Researcher: The target is a bacterial cupin domain-containing protein, possibly just one domain of it, and the binder is a nanobody.
Target sequence: MEARDIIKKLRLKPLEPEGGYFREIFRSEIEIDARQIRPEYDGMRALFTVIYYLITEDTSSAPHRLLSDEIWFFHTGDPVELLIASPQNKTRRIILGEDILDGQKFQAHIPAGWTQSARLFAVKRGFALVSTVVMPGFEEKDFSLVK
Starting nanobody: QVQLQESGGGLVQAGGSLRLSCAASGGTSSIGAMAWFRQAPGKAREFAAGISRKGGITDYEDSVKGRFTISRDNAKNTMYLQMNSLKPEDTAVYYCAAARIDGYNEHYEESEYDYWGKGTQVTVSS

Predicted complex (target, then binder):
Amino acid sequence: MEARDIIKKLRLKPLEPEGGYFREIFRSEIEIDARQIRPEYDGMRALFTVIYYLITEDTSSAPHRLLSDEIWFFHTGDPVELLIASPQNKTRRIILGEDILDGQKFQAHIPAGWTQSARLFAVKRGFALVSTVVMPGFEEKDFSLVK
Amino acid sequence: QVQLQESGGGLVQAGGSLRLSCAASGGTSSIGAMAWFRQAPGKAREFAAGISRKGGITDYEDSVKGRFTISRDNAKNTMYLQMNSLKPEDTAVYYCAAARIDGYNEHYEESEYDYWGKGTQVTVSS
């Protein structure tokens, strides 16, 4: 199974400007006034959103921040190196993947406002397929690149 | 039960090198991740370097990246810390720590480690 087969089968599109490939697969019908959670939100948001996300050998998740909390769920492929940093620059490195006896994780939580980036770790298959959940649901204005 | 014994500490001039060893004995088949923590005079004990059970994942505190290398030889039940380009601020007691194979969520957190050595002094003179 190749990355191009996954992109076609799951109808994934390039994720700009972050990198990789994605498709939103669920958006909650329940909305909340997200200003009650953080003042940076401008009003109502879906309670959560879910995407497929695919990183390939030639793509990565560029360094960025989101206003919302995000959880990554590893499904299959090469392990993923996820680098996260707090607003105070406290850094963490998480390896998502199947080898849980060697410290890889099936899930990772990225707190709201933390910087995150990701790329394949120990490339063998040339892709990694994950899902991510964003809570409150993702809107483009919540995303910012970091450099 | 699991016992950890550090060795290789000592006095060294700035720019020099030391290699610490941590020999594990007792029920070593239950050991997962291992790490080195260090405690400088007047400071809290802090993470320096960590290594996963099979050695596939290594982590380093930012101030030691590129200078320190953690490794392990599971056949000898021994973990190592190669410390190069040592600085006076590396002066500390270095502790070997090991987690149970089923308790390995964070290399960086002392609470993730179940077994501790008594520490070995490293002193870097200017």
């Amino acid at each position: 199974m190749e990355a191009r087969d996954i992109i076609k089968k799951l109808r994934l599109k390039p994720l700009e400007p972050e990198g990789g490939y994605f498709r939103e697969i669920f958006r909650s019908e329940i909305e909340i006034d997200a200003r009650q959670i953080r003042p940076e939100y401008d009003g109502m948001r879906a309670l959560f959103t879910v995407i497929y996300y695919l990183i390939t050998e030639d793509t990565s998740s560029a360094p960025h921040r989101l206003l919302s909390d995000e959880i990554w769920f590893f499904h299959t492929g090469d392990p993923v190196e996820l680098l996260i940093a707090s607003p105070q620059n406290k850094t963490r490195r998480i390896i998502l993947g199947e080898d849980i006896l060697d410290g890889q994780k099936f899930q990772a939580h990225i707190p709201a406002g933390w910087t995150q980036s990701a790329r394949l770790f120990a490339v063998k298959r040339g892709f990694a397929l994950v899902s991510t959940v964003v809570m409150p649901g993702f809107e483009e204005k919540d995303f910012s690149l970091v450099k | 039960q699991v016992q950890l014994q550090e060795s290789g500490g000592g006095l060294v001039q700035a720019g020099g090198s030391l290699r610490l060893s941590c020999a594990a004995s007792g029920g070593t088949s239950s050991i997962g991740a291992m790490a080195w923590f260090r405690q400088a005079p007047g400071k809290a004990r802090e993470f320096a370097a960590g290594i996963s059970r099979k050695g596939g994942i290594t982590d380093y505190e930012d101030s030691v990246k590129g200078r320190f290398t953690i490794s392990r030889d599971n056949a000898k039940n021994t973990m190592y810390l190669q410390m190069n380009s040592l600085k006076p601020e590396d002066t500390a007691v270095y502790y070997c720590a090991a987690a149970r194979i089923d308790g390995y969520n964070e290399h960086y957190e002392e609470s993730e480690y179940d077994y501790w050595g008594k520490g070995t002094q490293v002193t870097v003179s200017s």
Where is the site?

Modeller: Numbering sequentially along each chain, it covers the target's N89 to I95 strand, the D99 to K105 loop and nearby F121. The structures are computed, so read every binding effect as a prediction, not a measurement. The binder's CDR2 meets target D102, I95 and R93, while its CDR3 reaches R92, R93 and K105.

Researcher: The starting nanobody is the running best. Is the effect of K54->H/N105->Y on affinity positive, negative or null?

Modeller: Negative, as predicted, so neither mutation stays. Binder H54 keeps its contacts with target D102 but loses the lysine's salt bridge to D99. Binder Y105 keeps the backbone hydrogen bond to target K105 and adds packing on G103. The lost charge pair is a plausible cause, though the tyrosine may share the blame.

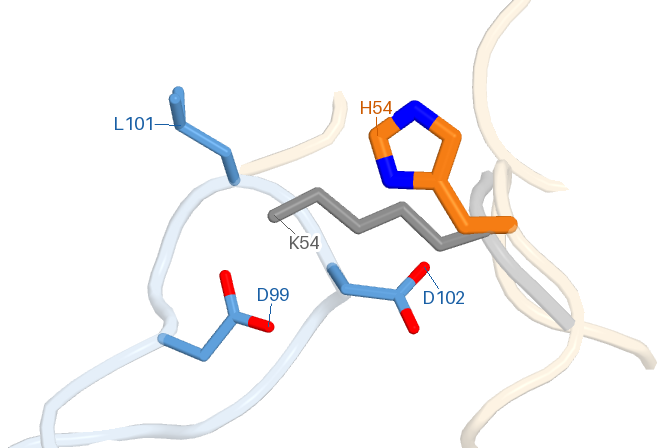
K54->H, with the old side chain in gray, the new one in orange and target D99, L101 and D102 in blue. Here and below, any dashes link polar atoms that lie close in one sampled model; only those that persist from model to model count as bonds in the text.

Researcher: With Y108->D, is binding tightened or loosened?

Modeller: Greatly loosened, by the look of the prediction. Binder Y108 lies against target R92 and hydrogen-bonds to the R93 backbone, while the variant has no reliable docking position. Aspartate might seem a natural partner for arginine, but it probably lacks the reach and flat surface needed here.

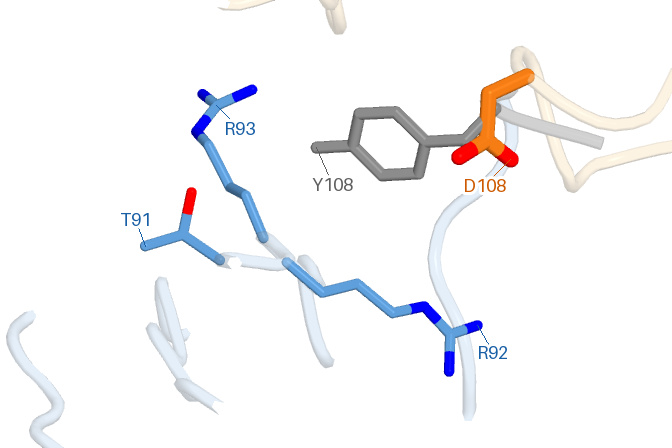
Y108->D beside target T91, R92 and R93.

Researcher: Does I57->Q strengthen binding?

Modeller: No, predicted binding gets much weaker. Binder I57 nestles against target I95, G103 and Q104, between strand and loop. With glutamine, the model cannot place the binder with confidence. A polar amide is costly to bury, which suggests this spot needs a hydrophobic side chain.

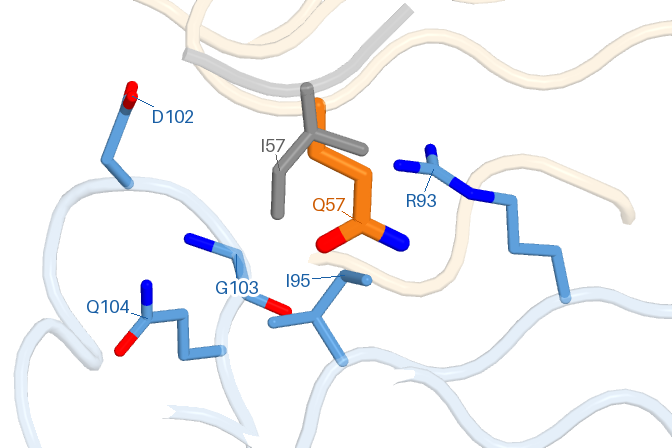
I57->Q among target R93, I95, D102, G103 and Q104.

Researcher: Does R53->S/K54->H lose or gain affinity relative to the running best?

Modeller: It is predicted to lose a great deal, and its placement becomes uncertain. Both original residues bond to target D102 through the backbone, and binder K54 also pairs with D99. Removing two positive charges beside this acidic loop may be the trouble, but their shares cannot be separated.

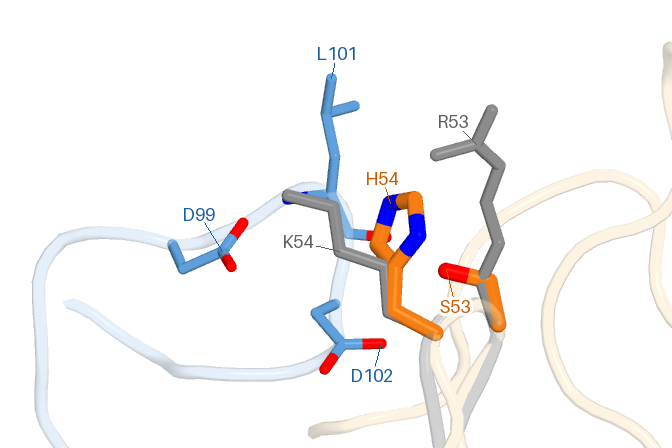
R53->S/K54->H laid onto the earlier design's pose, near target D99, L101 and D102.

Researcher: What happens to binding with I57->Q/T58->S?

Modeller: It is expected to fall sharply, with no dependable model of the complex. Binder T58 holds target R93 through a backbone hydrogen bond, which serine could also make. Since I57->Q alone does similar damage, this step says little about the serine.

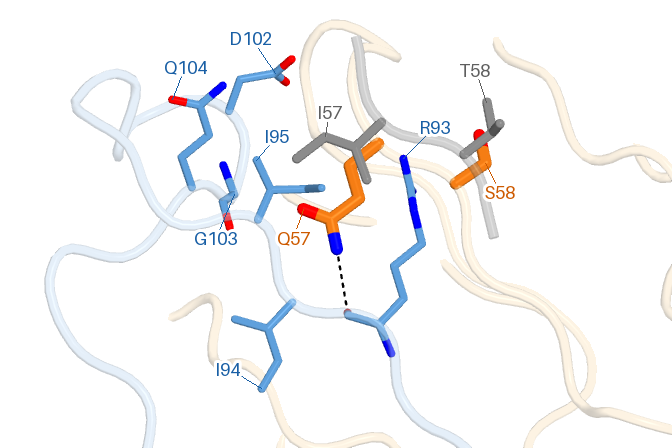
I57->Q/T58->S near target R93, I94, I95 and the D102 to Q104 stretch.

Researcher: Is Y104->H/Y108->R going to bind worse?

Modeller: Yes, worse in the prediction. Binder position 104 goes from grazing target K105 to making a backbone hydrogen bond with it, while binder N105 loses its own. Binder R108 still rests on target R92, but bonds to the T91 backbone instead of R93's. It also brings two positive charges together, and that repulsion may contribute.

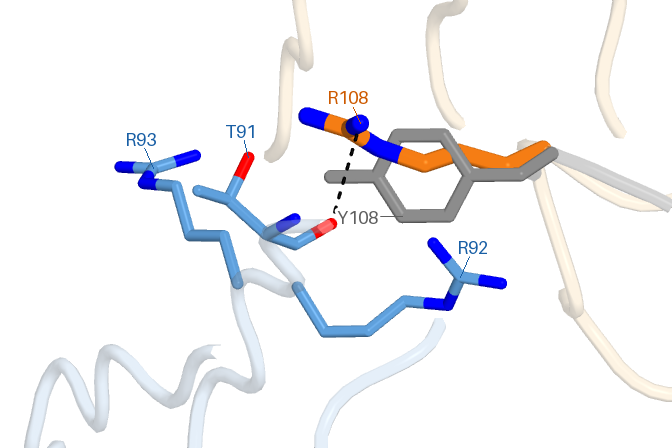
Y108->R beside target T91, R92 and R93.

Researcher: Is the effect of I57->T/T58->I positive, negative or null?

Modeller: Strongly negative, the model predicts, and no clear binding arrangement remains. Threonine branches like isoleucine but is smaller and more polar, so it probably covers target I95 less well. The bulkier binder I58 could also disturb the backbone bond to target R93.

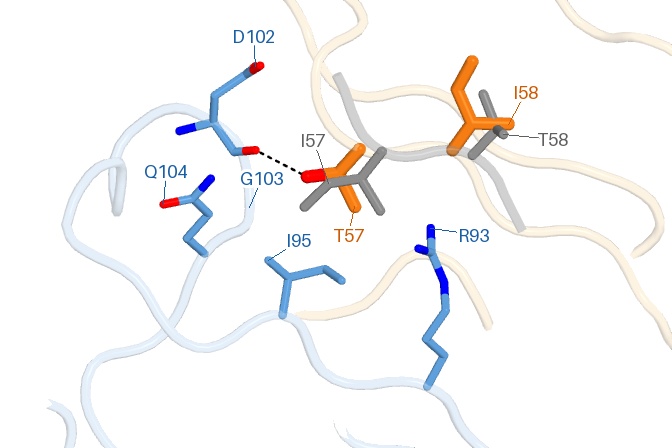
I57->T/T58->I near target R93, I95, D102, G103 and Q104.

Researcher: With G56->H/Y108->D, is binding tightened or loosened?

Modeller: Predicted binding is much looser, and the docking is unreliable. Binder G56 makes a backbone hydrogen bond to target D102, where a histidine ring might crowd the turn. But Y108->D is already very damaging alone, so the histidine's effect is unknown.

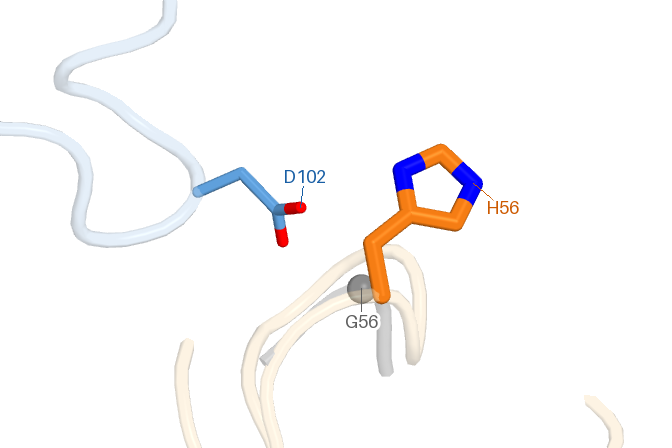
G56->H beside target D102.

Researcher: Does G55->K/Y104->L strengthen binding?

Modeller: No, computed binding gets far weaker, with no trustworthy fit. Binder G55 only brushes target D102, and binder Y104 only brushes K105, so contacts do not explain it. Glycine permits backbone angles that lysine resists, and the CDR2 turn may need them, but neither mutation is isolated.

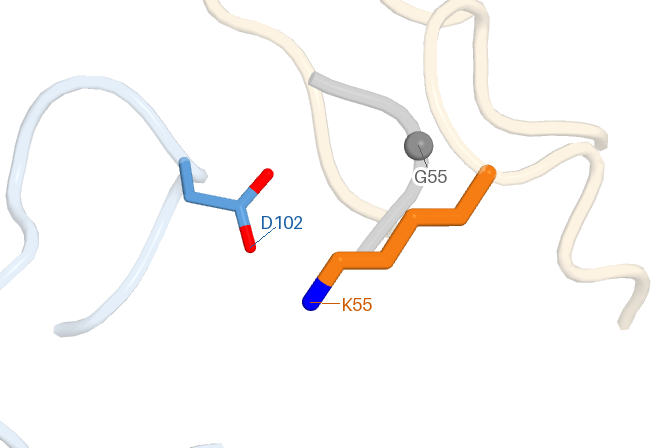
G55->K beside target D102.

Researcher: Does I57->T/Y108->F lose or gain affinity?

Modeller: It loses heavily in the prediction, and the binder finds no settled position. Threonine offers less hydrophobic surface to target I95. Phenylalanine keeps the ring that faces target R92 but lacks the hydroxyl for bonding to the R93 backbone. Either could matter.

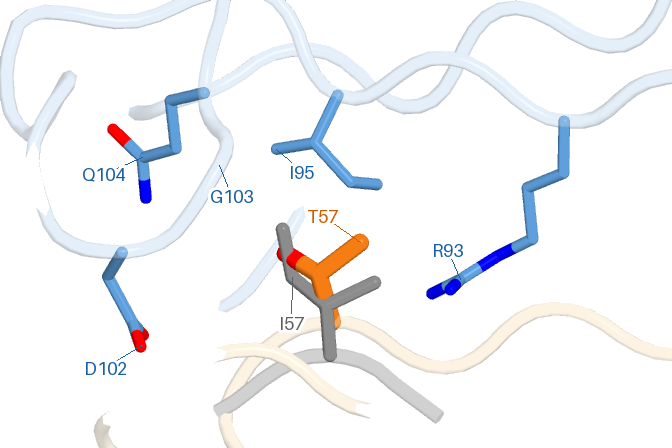
I57->T among target R93, I95, D102, G103 and Q104.

Researcher: What happens to binding with N105->D/H107->F?

Modeller: It is expected to go up, and this becomes the running best. Binder D105 keeps the backbone bond to target K105, and now both touches G103 and hydrogen-bonds to its backbone. Binder position 107 has no steady contact before or after. Elsewhere, binder D59 gains a hydrogen bond to the target's R93 backbone, and framework K65 gains one to T91. The whole binder may sit better, though neither mutation can take sole credit.

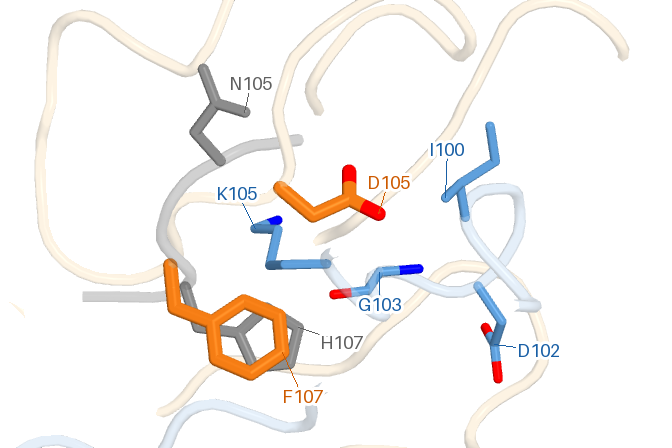
N105->D/H107->F near target I100, D102, G103 and K105.

Researcher: Building on that, is S52->I/Y108->F going to bind worse?

Modeller: Yes, far worse by prediction, with no convincing bound arrangement. Binder S52 sits against target D102 and hydrogen-bonds to it, and a small hydroxyl suits a carboxylate better than a bulky hydrocarbon does. Binder F108 also lacks the hydroxyl that reaches the R93 backbone, so both losses are suspects.

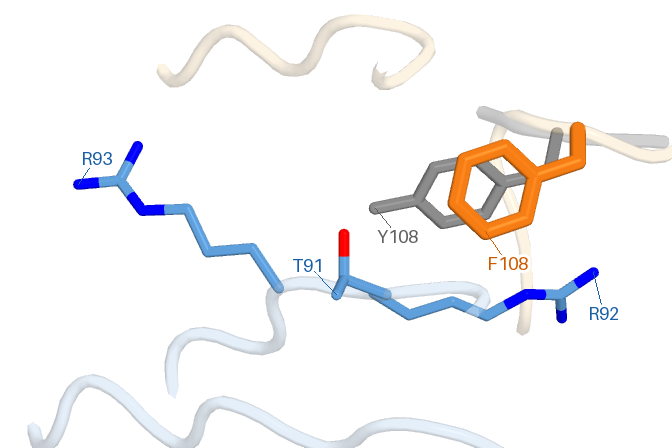
Y108->F laid onto the earlier design's pose, beside target T91, R92 and R93.

Researcher: Is the effect of R53->K/E106->D positive, negative or null?

Modeller: About null, as modelled, so the running best stands. Both mutations conserve charge. Binder K53 keeps the backbone bond to target D102. Binder D106 forms a salt bridge with target R92, where E106 has no lasting contact. Exposed salt bridges compete with water, which may be why the pair brings no clear gain.

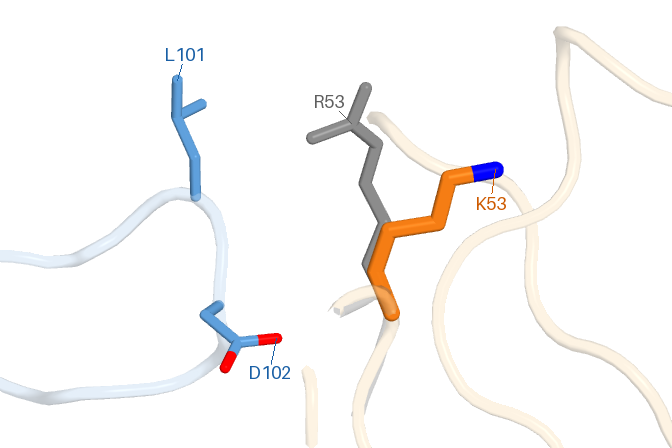
R53->K near target L101 and D102.

Researcher: With G56->A/D59->G, is binding tightened or loosened?

Modeller: Loosened, going by the prediction. Binder A56 loses the backbone bond to target D102 and only skims it and F121. Binder G59 gives up the aspartate's packing and hydrogen bond at target R93. Framework D62 gains a bond to the target's T91 backbone, apparently too little to compensate.

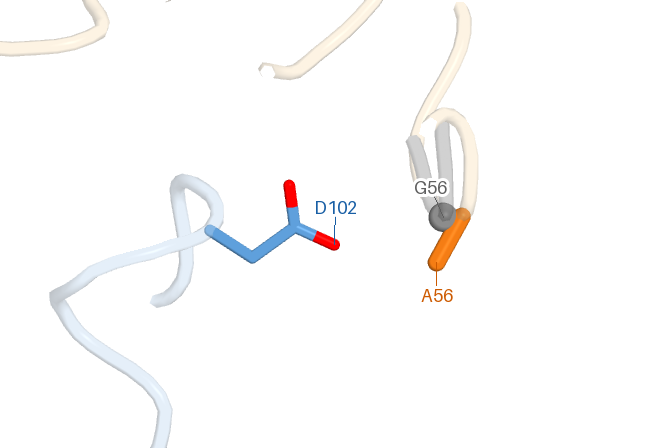
G56->A beside target D102.

Researcher: Does I57->T/D105->Y strengthen binding?

Modeller: No, it is predicted to get much weaker, and the fit is uncertain. Threonine again shrinks the side chain facing target I95, while tyrosine replaces the aspartate that bonds to the G103 backbone. Both substitutions have appeared in weaker variants, but neither alone.

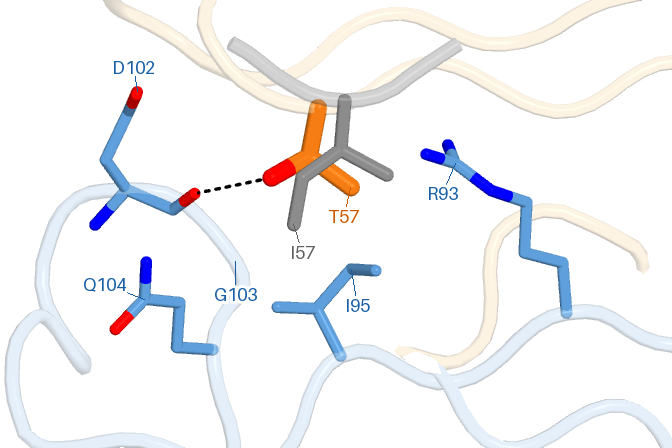
I57->T among target R93, I95, D102, G103 and Q104.

Researcher: Does D59->Q lose or gain affinity relative to the running best?

Modeller: It gains predicted affinity and becomes the running best. Like the aspartate, binder Q59 lies along target R93 and hydrogen-bonds to its backbone, and binder F107 now settles on target G103. The local contacts do not explain the gain. Perhaps a longer, neutral amide, able to donate and accept hydrogen bonds, suits the strand's edge better.

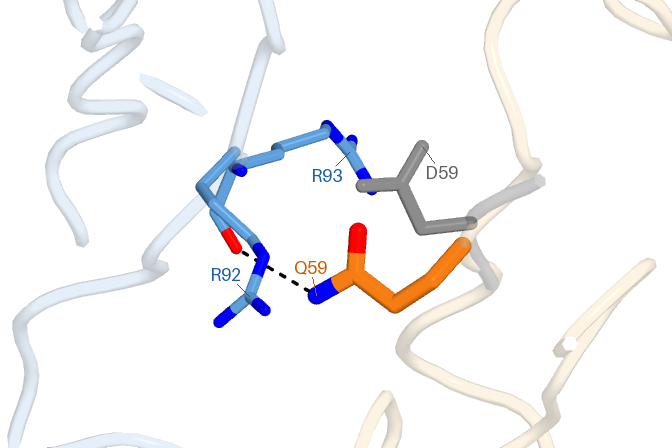
D59->Q beside target R92 and R93.

Researcher: What happens to binding with T58->S/Y104->L?

Modeller: It likely goes up, according to the model, and both mutations join the running best. Binder S58 keeps the backbone bond to target R93. Binder L104 keeps one to target K105, which Y104 also makes by this stage. Binder Q59 adds a hydrogen bond to the R93 side chain, so the smaller residues may allow a closer fit. Both appeared in much weaker variants earlier, which points toward their partners there, I57->Q and G55->K, although the background has changed too.

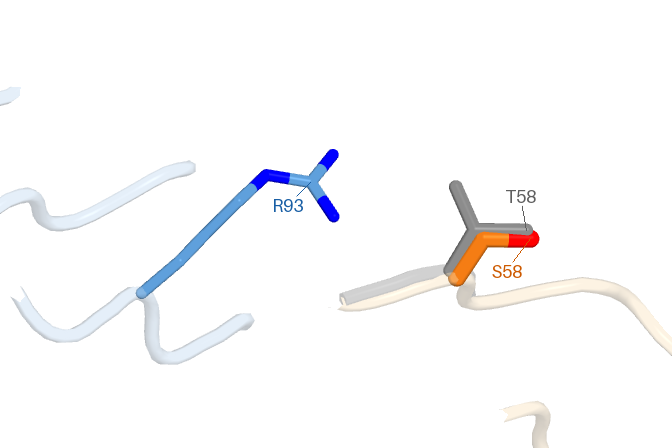
T58->S beside target R93.

Researcher: Is S52->G/D105->Y going to bind worse?

Modeller: Yes, predicted binding is far worse, so both are dropped. Binder G52 loses the hydrogen bond to target D102 and hardly reaches it. Binder Y105 keeps the backbone bond to K105, spreads over target L101, D102 and G103, and bonds to the L101 backbone. Binder Q59 loses its bond to the R93 side chain. The tyrosine's broader contact apparently cannot offset those losses, and it may itself shift the binder.

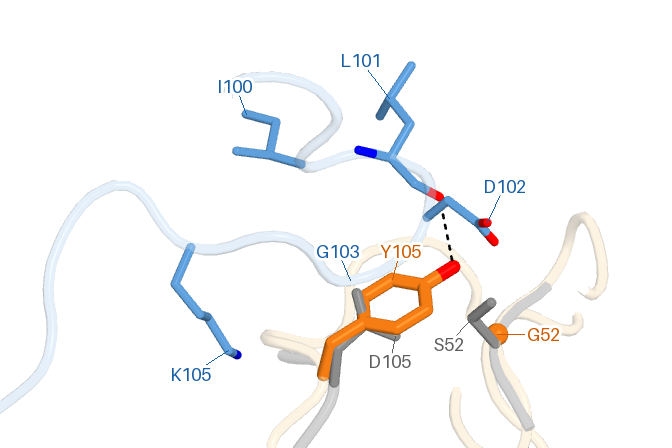
S52->G/D105->Y near target I100, L101, D102, G103 and K105.

Researcher: Which design is best overall?

Modeller: The one carrying T58->S/D59->Q/Y104->L/N105->D/H107->F. It is predicted to bind far better than the start, with a confidently modelled interface.
Final nanobody: QVQLQESGGGLVQAGGSLRLSCAASGGTSSIGAMAWFRQAPGKAREFAAGISRKGGISQYEDSVKGRFTISRDNAKNTMYLQMNSLKPEDTAVYYCAAARIDGLDEFYEESEYDYWGKGTQVTVSS

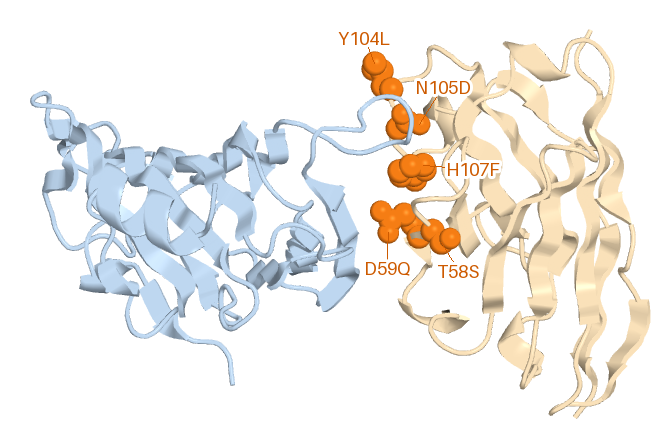
The whole final complex, with the target pale blue, the binder pale orange and side chains that differ from the start as orange spheres.

Researcher: What does this target want from a binder?

Modeller: The predictions favor a CDR2 that cradles target D102, with a small hydroxyl at binder 52, backbone bonds from 53, 54 and 56, glycines in the turn, and K54 reaching target D99. The clearest requirements, each backed by a single mutation, are hydrophobic I57 against target I95 and Y108 against R92 and the R93 backbone.

Along the target's strand, they favor binder S58 and the neutral amide of Q59 at R93, with framework D62 and K65 bonding to T91. At the loop, binder L104 and D105 make backbone bonds to target K105, E106 forms a salt bridge with it, and D105 and F107 rest on G103.

The predictions argue against a polar residue at binder 57 or a charge at 108. With less certainty, since these mutations came in pairs, they also disfavor losing the hydroxyls at 52 and 108, the positive charge at 54 or the side chain at 59, enlarging the turn's glycines, and placing tyrosine at 105.